A minibinder for an insect glutathione-specific gamma-glutamylcyclotransferase

An arginine stands out on one helix of this target, a long, positively charged side chain right beside a greasy leucine. The protein is a glutathione-specific gamma-glutamylcyclotransferase from Neoptera, possibly just one domain of it, and the binder is a 73-residue miniprotein. Every structure and binding outcome here is a computational prediction, not a measurement.

Target: MKPDNSDNNHIHNELNNGLKTHMFWIFGYGSLMWKTNFPFIKKYPGYIKGYTRRFYQFSPDHRGTNDLPGRVVTLLPSTDENCVWGIAYAIDSRDIDDVCAGLDLRERAGYTKKVIQFHTKINDDQIPSEVTVYIADENNEWYAGEASVQQIASRIAACSGTSGPNPEYVYRLAAEMRRIAPGEDDGHLFELETLLRIIESS

Starting binder: DDEFEDVRRRLRRFGIDDEEDLRRLFPLYRFLLRERRRGQDRDFRPGSFFFRENLRRFLRIARAFGGDFDFDF

In silico complex, binder last:
Amino acid sequence: MKPDNSDNNHIHNELNNGLKTHMFWIFGYGSLMWKTNFPFIKKYPGYIKGYTRRFYQFSPDHRGTNDLPGRVVTLLPSTDENCVWGIAYAIDSRDIDDVCAGLDLRERAGYTKKVIQFHTKINDDQIPSEVTVYIADENNEWYAGEASVQQIASRIAACSGTSGPNPEYVYRLAAEMRRIAPGEDDGHLFELETLLRIIESS
Amino acid sequence: DDEFEDVRRRLRRFGIDDEEDLRRLFPLYRFLLRERRRGQDRDFRPGSFFFRENLRRFLRIARAFGGDFDFDF
């Protein structure tokens, strides 16, 4: 018997298991912060620990071409003192199968799926304790790896793809960071933004 | 473009006439072809995309993602 929906056990189960045991939470740290092509019912700004955000992934279609791939972000392991701010999106139970099926196709592009603790300054009972994060590591065919901020900026300034100019990606990400995490540091991103604005203004 | 028009014609034969659905399905098809070429999905057969049951599933996925499968996260 689930009389069930009105008692403390139901509320307790929600908190312990998440009311959204049929909900899927995905964490956006790049273009998902401003562009979601899948349905979601909730979003919360927040962060994950133990990673750093770097423009170390090539983009051979969306922000560049196969011959001149752009650069977009991925996450690198770091100390627990480092935070990556982003947005957690809740996928409703009705859409989980379709969205997850599409995300599983993305794993074929060399992204590794991880479940990571989610933190936020928002005080809400619906905040998930964990989120799913997709990361392109050095095993990804299009992993670009480390380069100087100057080299990355020069590449980005020269690239455009099906989603538009690669600099737009940097500007949008910086804008989203300012909106959701004012005052939080991401020196790599903001130095890149500064260099790009200088390059594009000359 | 010859490829886009060929895929579009084949999709129309299965009753997919909505231009937005056609525009959404083509990027998914190209994504799957690319992953096959990269060796990430060697069992994918291009013709199987157009099998009725697969196409129904792919259309749901394509609608859910708006035809954008090659973005970062």

The arginine is target R106. The binder's second helix lies against target L105, R106 and A109, its fourth helix meets the stretch from target D98 to L103, and its tail reaches target Y29, S31 and H62. Each candidate mutates the template, meaning the best design so far, and is compared with it. Mutations always refer to the binder.

Q: What does V7F/I61F/A64R/D72Y do? Binder V7 has no stable contact, I61 rests on target A101 and L105, and A64 grazes the area around target F38. Binder D72 hydrogen-bonds to target S31 and Y169.

A: The candidate ranks far worse, and the model cannot place it reliably. Losing the aspartate's hydrogen bonds or crowding position 61 could be responsible, but the mutations cannot be separated.

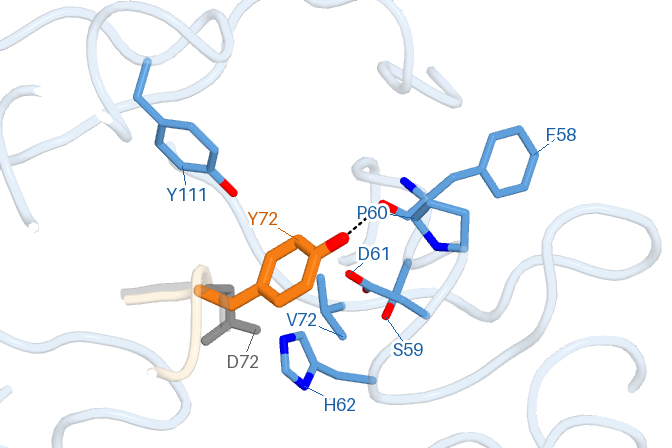
D72Y near target D61, H62, V72 and Y111, with the old side chain gray, the new one orange and target residues blue. Throughout, dashed lines are the polar contacts of just the one model drawn; only those that persist from model to model count as bonds in the text.

Q: How does L32A/F69Y fare? Binder L32 leans on target L105, while F69 only brushes target H62 and R106.

A: It is much less likely to bind, by the model, and has no trustworthy pose. Alanine may leave a gap beside target L105, or the tyrosine hydroxyl may be hard to accommodate.

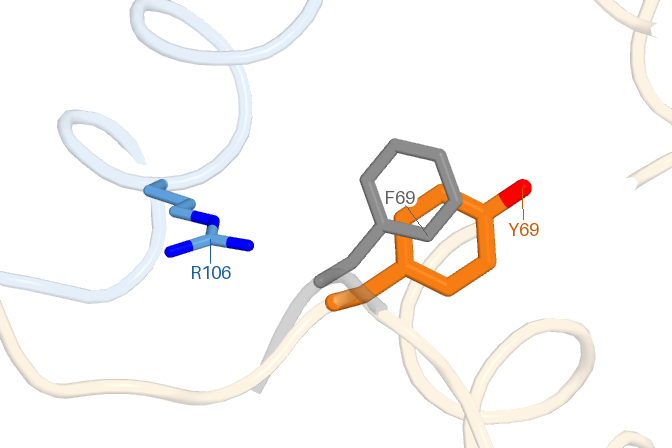
F69Y beside target R106.

Q: What about E35L alone? The binder's glutamate lies against target A109.

A: It is predicted to improve binding and becomes the template. Leucine keeps the contact with A109, and a hydrocarbon side chain probably suits that methyl group better than a charged one. Elsewhere, binder F71 picks up target F38, and binder D41 loses its salt bridge to target R108.

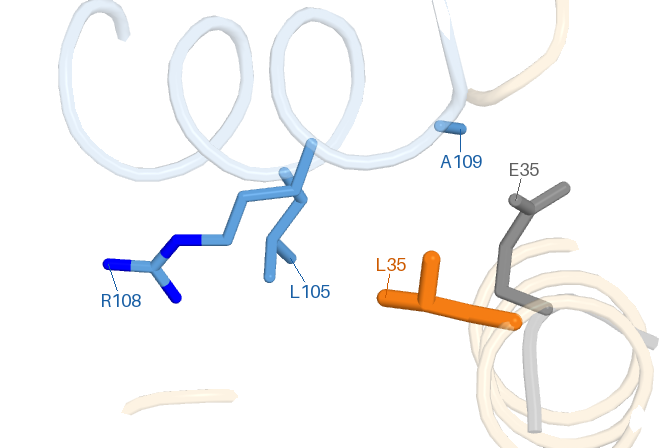
E35L with target L105, R108 and A109.

Q: What happens with F65L? Binder F65 sits among target F38, V99, G102 and L103.

A: The predicted effect is strongly negative, with no dependable placement. Leucine is hydrophobic too, so size and shape seem to matter. Glycine's lack of a side chain leaves room on the target helix that a broad, flat ring probably fills better.

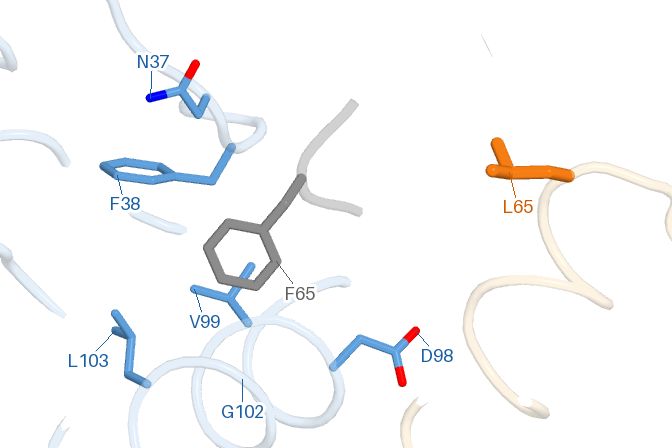
F65L laid onto the earlier design's pose, among target F38, V99, G102 and L103.

Q: How does L35A/I61L/F65E/F71L compare? In the template, binder L35 touches target A109, I61 touches A101 and G102, F65 occupies its hydrophobic patch, and F71 contacts target L32 and F38.

A: It underperforms badly in silico, and no convincing complex forms. A charge in the patch at position 65 is a plausible cause, given the result with leucine, though the other mutations may contribute.

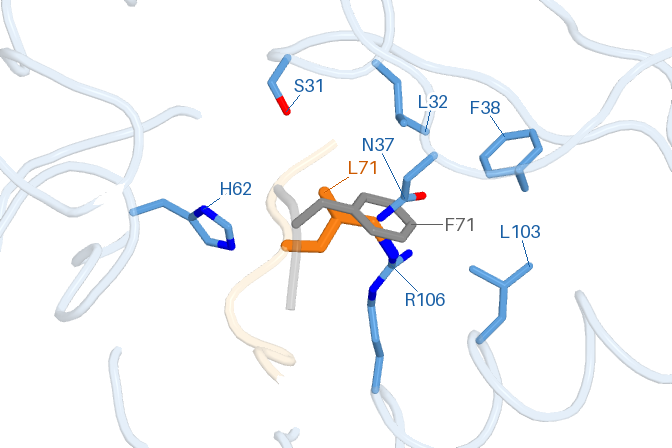
F71L with target L32, F38, L103 and R106.

Q: What does L28Y change? Binder L28 makes only glancing contact with target L105.

A: The candidate ranks far below the template and cannot be positioned with confidence. So light a contact does not explain this. Perhaps tyrosine disturbs the binder's own packing.

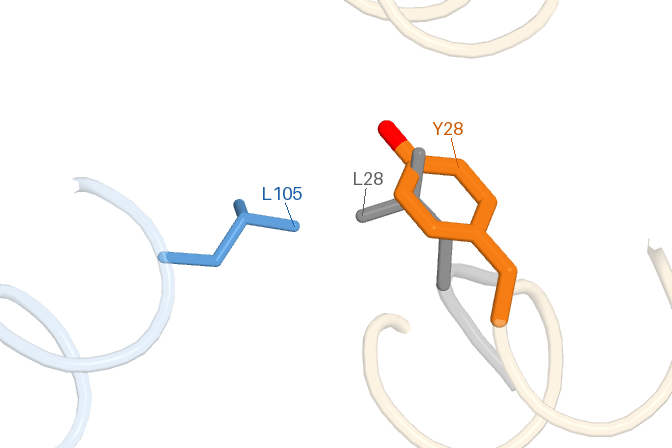
L28Y beside target L105.

Q: And F31V/D70H? Binder F31 covers target L105, R106 and A109. Binder D70 forms a salt bridge with target R106 and a backbone hydrogen bond with H62, but lies near the like-charged D61.

A: The pair is predicted to impair binding severely, leaving the pose uncertain. Valine offers less surface and histidine gives up the negative charge, and either might matter.

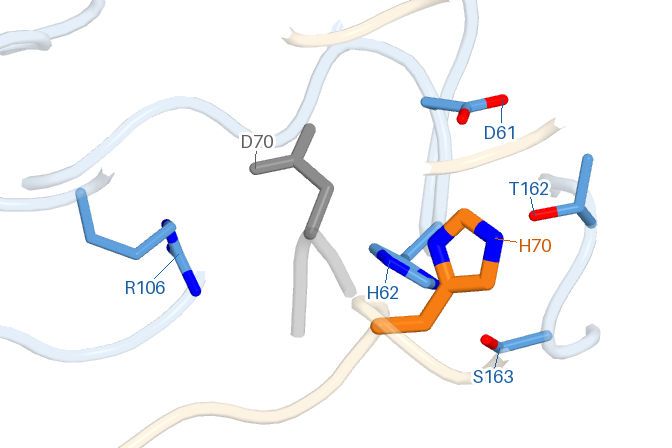
D70H laid onto the earlier design's pose, near target D61, H62 and R106.

Q: What follows from D68L/D70T? Binder D68 pairs with target K35 and touches N37, while D70 pairs with target R106.

A: This candidate ranks worse. Both new residues barely reach the target, and the binder shifts. Its R10 finds target D98, but its F31 and L35 come off target A109. The two aspartates may together help hold the tail in position.

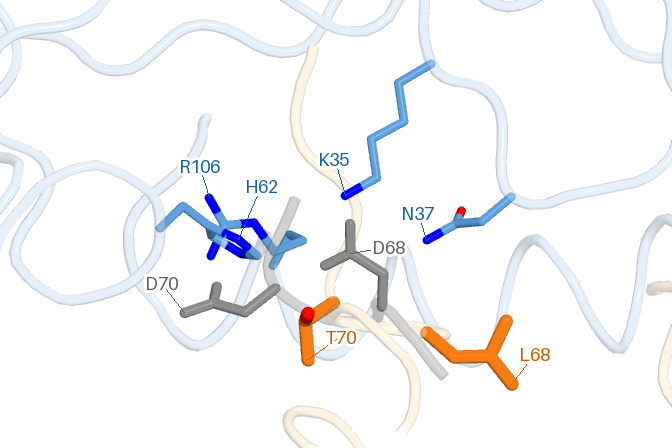
D68L/D70T with target K35, N37, H62 and R106.

Q: What is the effect of Q40L? Binder Q40 sits in a loop with no lasting target contact.

A: The mutant outperforms the template in silico and replaces it. Leucine just grazes target R108, and binder D41 regains its salt bridge to that arginine. The benefit may be indirect, through the shape of the loop.

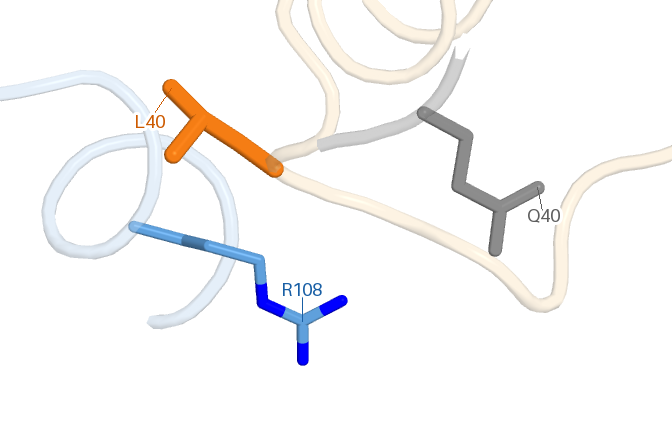
Q40L near target R108, with the old binder laid onto the new pose.

Q: Where does D41E lead? Binder D41 now pairs with target R108.

A: It ranks about the same, so the template stays. Glutamate makes the same salt bridge, suggesting that the extra reach adds little. Binder D70 also loses its bridge to target R106, at no evident net cost.

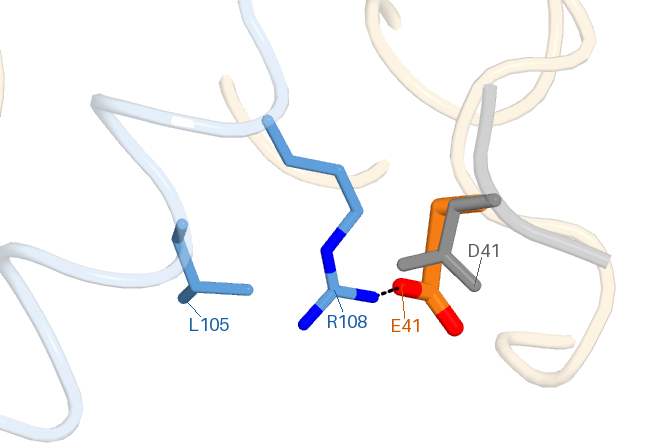
D41E with target L105 and R108.

Q: What about D41L/A64K? Binder D41 has its bridge to target R108, and A64 rests against target D98.

A: The candidate is more likely to bind, by the model, and both mutations carry forward. L41 only skims R108, while K64 lies along target P39, D95, D98 and V99 and forms a salt bridge with D95. Lysine's hydrocarbon stem and charged tip suit this partly greasy, partly acidic surface, although its contribution is not isolated.

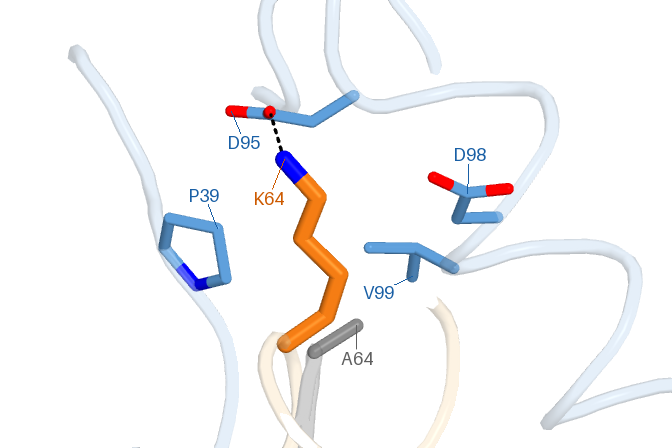
A64K with target P39, D95, D98 and V99.

Q: How does R23L/P27R/G47E/G66D fare? Of these binder residues, only G66 reaches the target, brushing N37.

A: The predicted effect is positive, and this becomes the template. None of the new residues holds a target contact. However, binder L41 settles onto target R108, and K64 adds a salt bridge to target D98 and a backbone hydrogen bond to F38, while binder F31 leaves target R106 and A109. Replacing proline and glycine in helices may steady the binder, but the cause is unresolved.

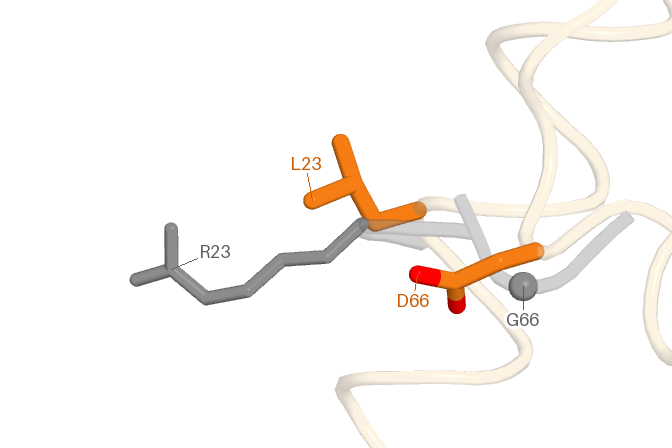
G66D and R23L, with no target residue close enough to draw.

Q: What does L23E/L40F/F51S/K64R do? Binder L23 and F51 make no regular target contact, L40 has a backbone hydrogen bond with target R108, and K64 bridges to target D95 and D98.

A: It is predicted to impair binding greatly. R64 keeps both salt bridges but loses the backbone bond to target F38, and F40 trades its bond for contact with target A109 and W142. Making positions 23 and 51 polar might also weaken the binder's fold, so arginine cannot be singled out.

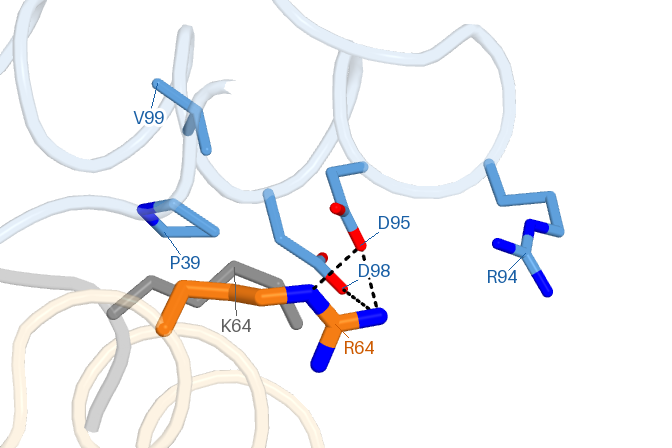
K64R with target P39, D95, D98 and V99.

Q: How does F44L/E53L/R57S/F69H compare? Only binder F69 engages the target, touching L105 and making a backbone hydrogen bond with R106.

A: The candidate ranks much worse. H69 keeps the hydrogen bond but loses L105, and binder F71 slips off target L103. Thinner hydrophobic packing is one possible reason, though the other mutations could act through the fold.

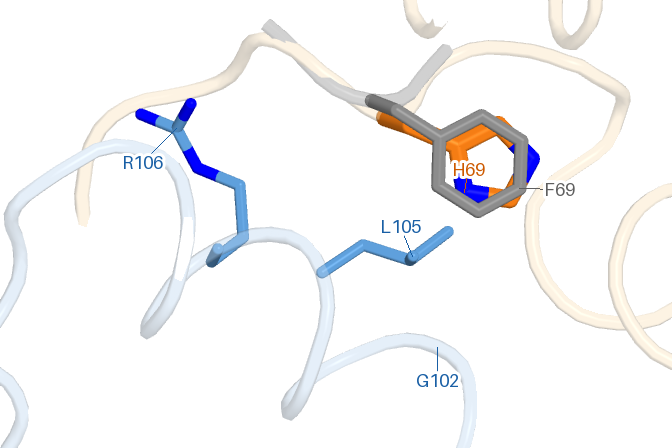
F69H with target G102, L105 and R106.

Q: What happens with L35W? Binder L35 nestles against target R108 and A109.

A: It underperforms by a wide margin in silico. Tryptophan contacts target D61, H62, R106 and A109 and hydrogen-bonds to D61, but the binder shifts, pulling its F31 off target L105 and its R38 away from target E141. The ring seems too bulky for the original arrangement.

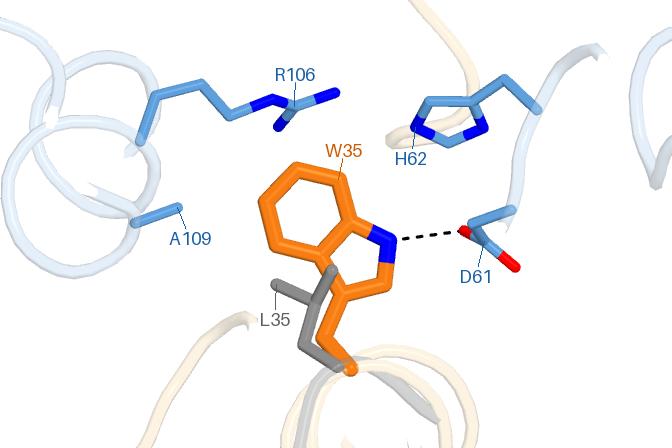
L35W with target D61, H62, R106 and A109, with the old binder laid onto the new pose.

The best design overall carries R23L/P27R/E35L/Q40L/D41L/G47E/A64K/G66D. It ranks far better than the starting binder, and its predicted interface is confident.

Final binder: DDEFEDVRRRLRRFGIDDEEDLLRLFRLYRFLLRLRRRGLLRDFRPESFFFRENLRRFLRIARKFDGDFDFDF

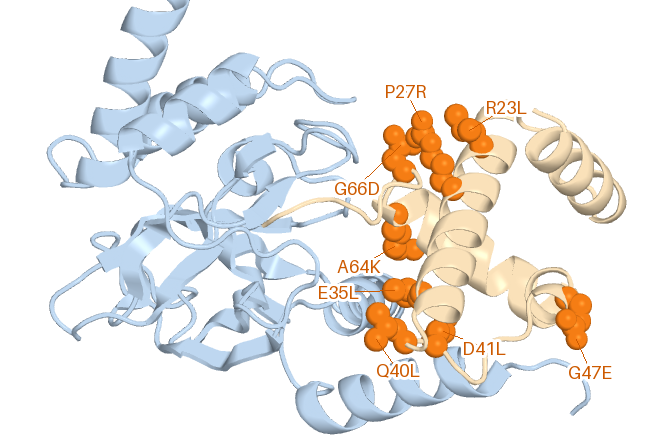
The final complex, with the target pale blue, the binder pale orange and the side chains that differ from the start as orange spheres.

The predictions favor a hydrophobic center with matched charges around it. Binder position 65 wants phenylalanine against target F38, V99, G102 and L103, and position 35 wants a medium-sized nonpolar residue such as leucine at target A109. Binder F31, L32 and F69 cover target L105, I61 covers A101, and leucines at 40 and 41 sit by target R108. At the rim, binder R60 and K64 answer the acidic patch of target D95 and D98, and binder R38 pairs with target E141.

In the tail, binder F71 lies on target L103 and R106, D72 hydrogen-bonds to target S31 and Y169, and F73 tucks against target Y29, L32, Y111 and Y134. These are worth keeping, although none is mutated alone. The predictions argue against shrinking F65, putting tryptophan at 35 or tyrosine at 28, and removing the aspartates at 68 and 70 together.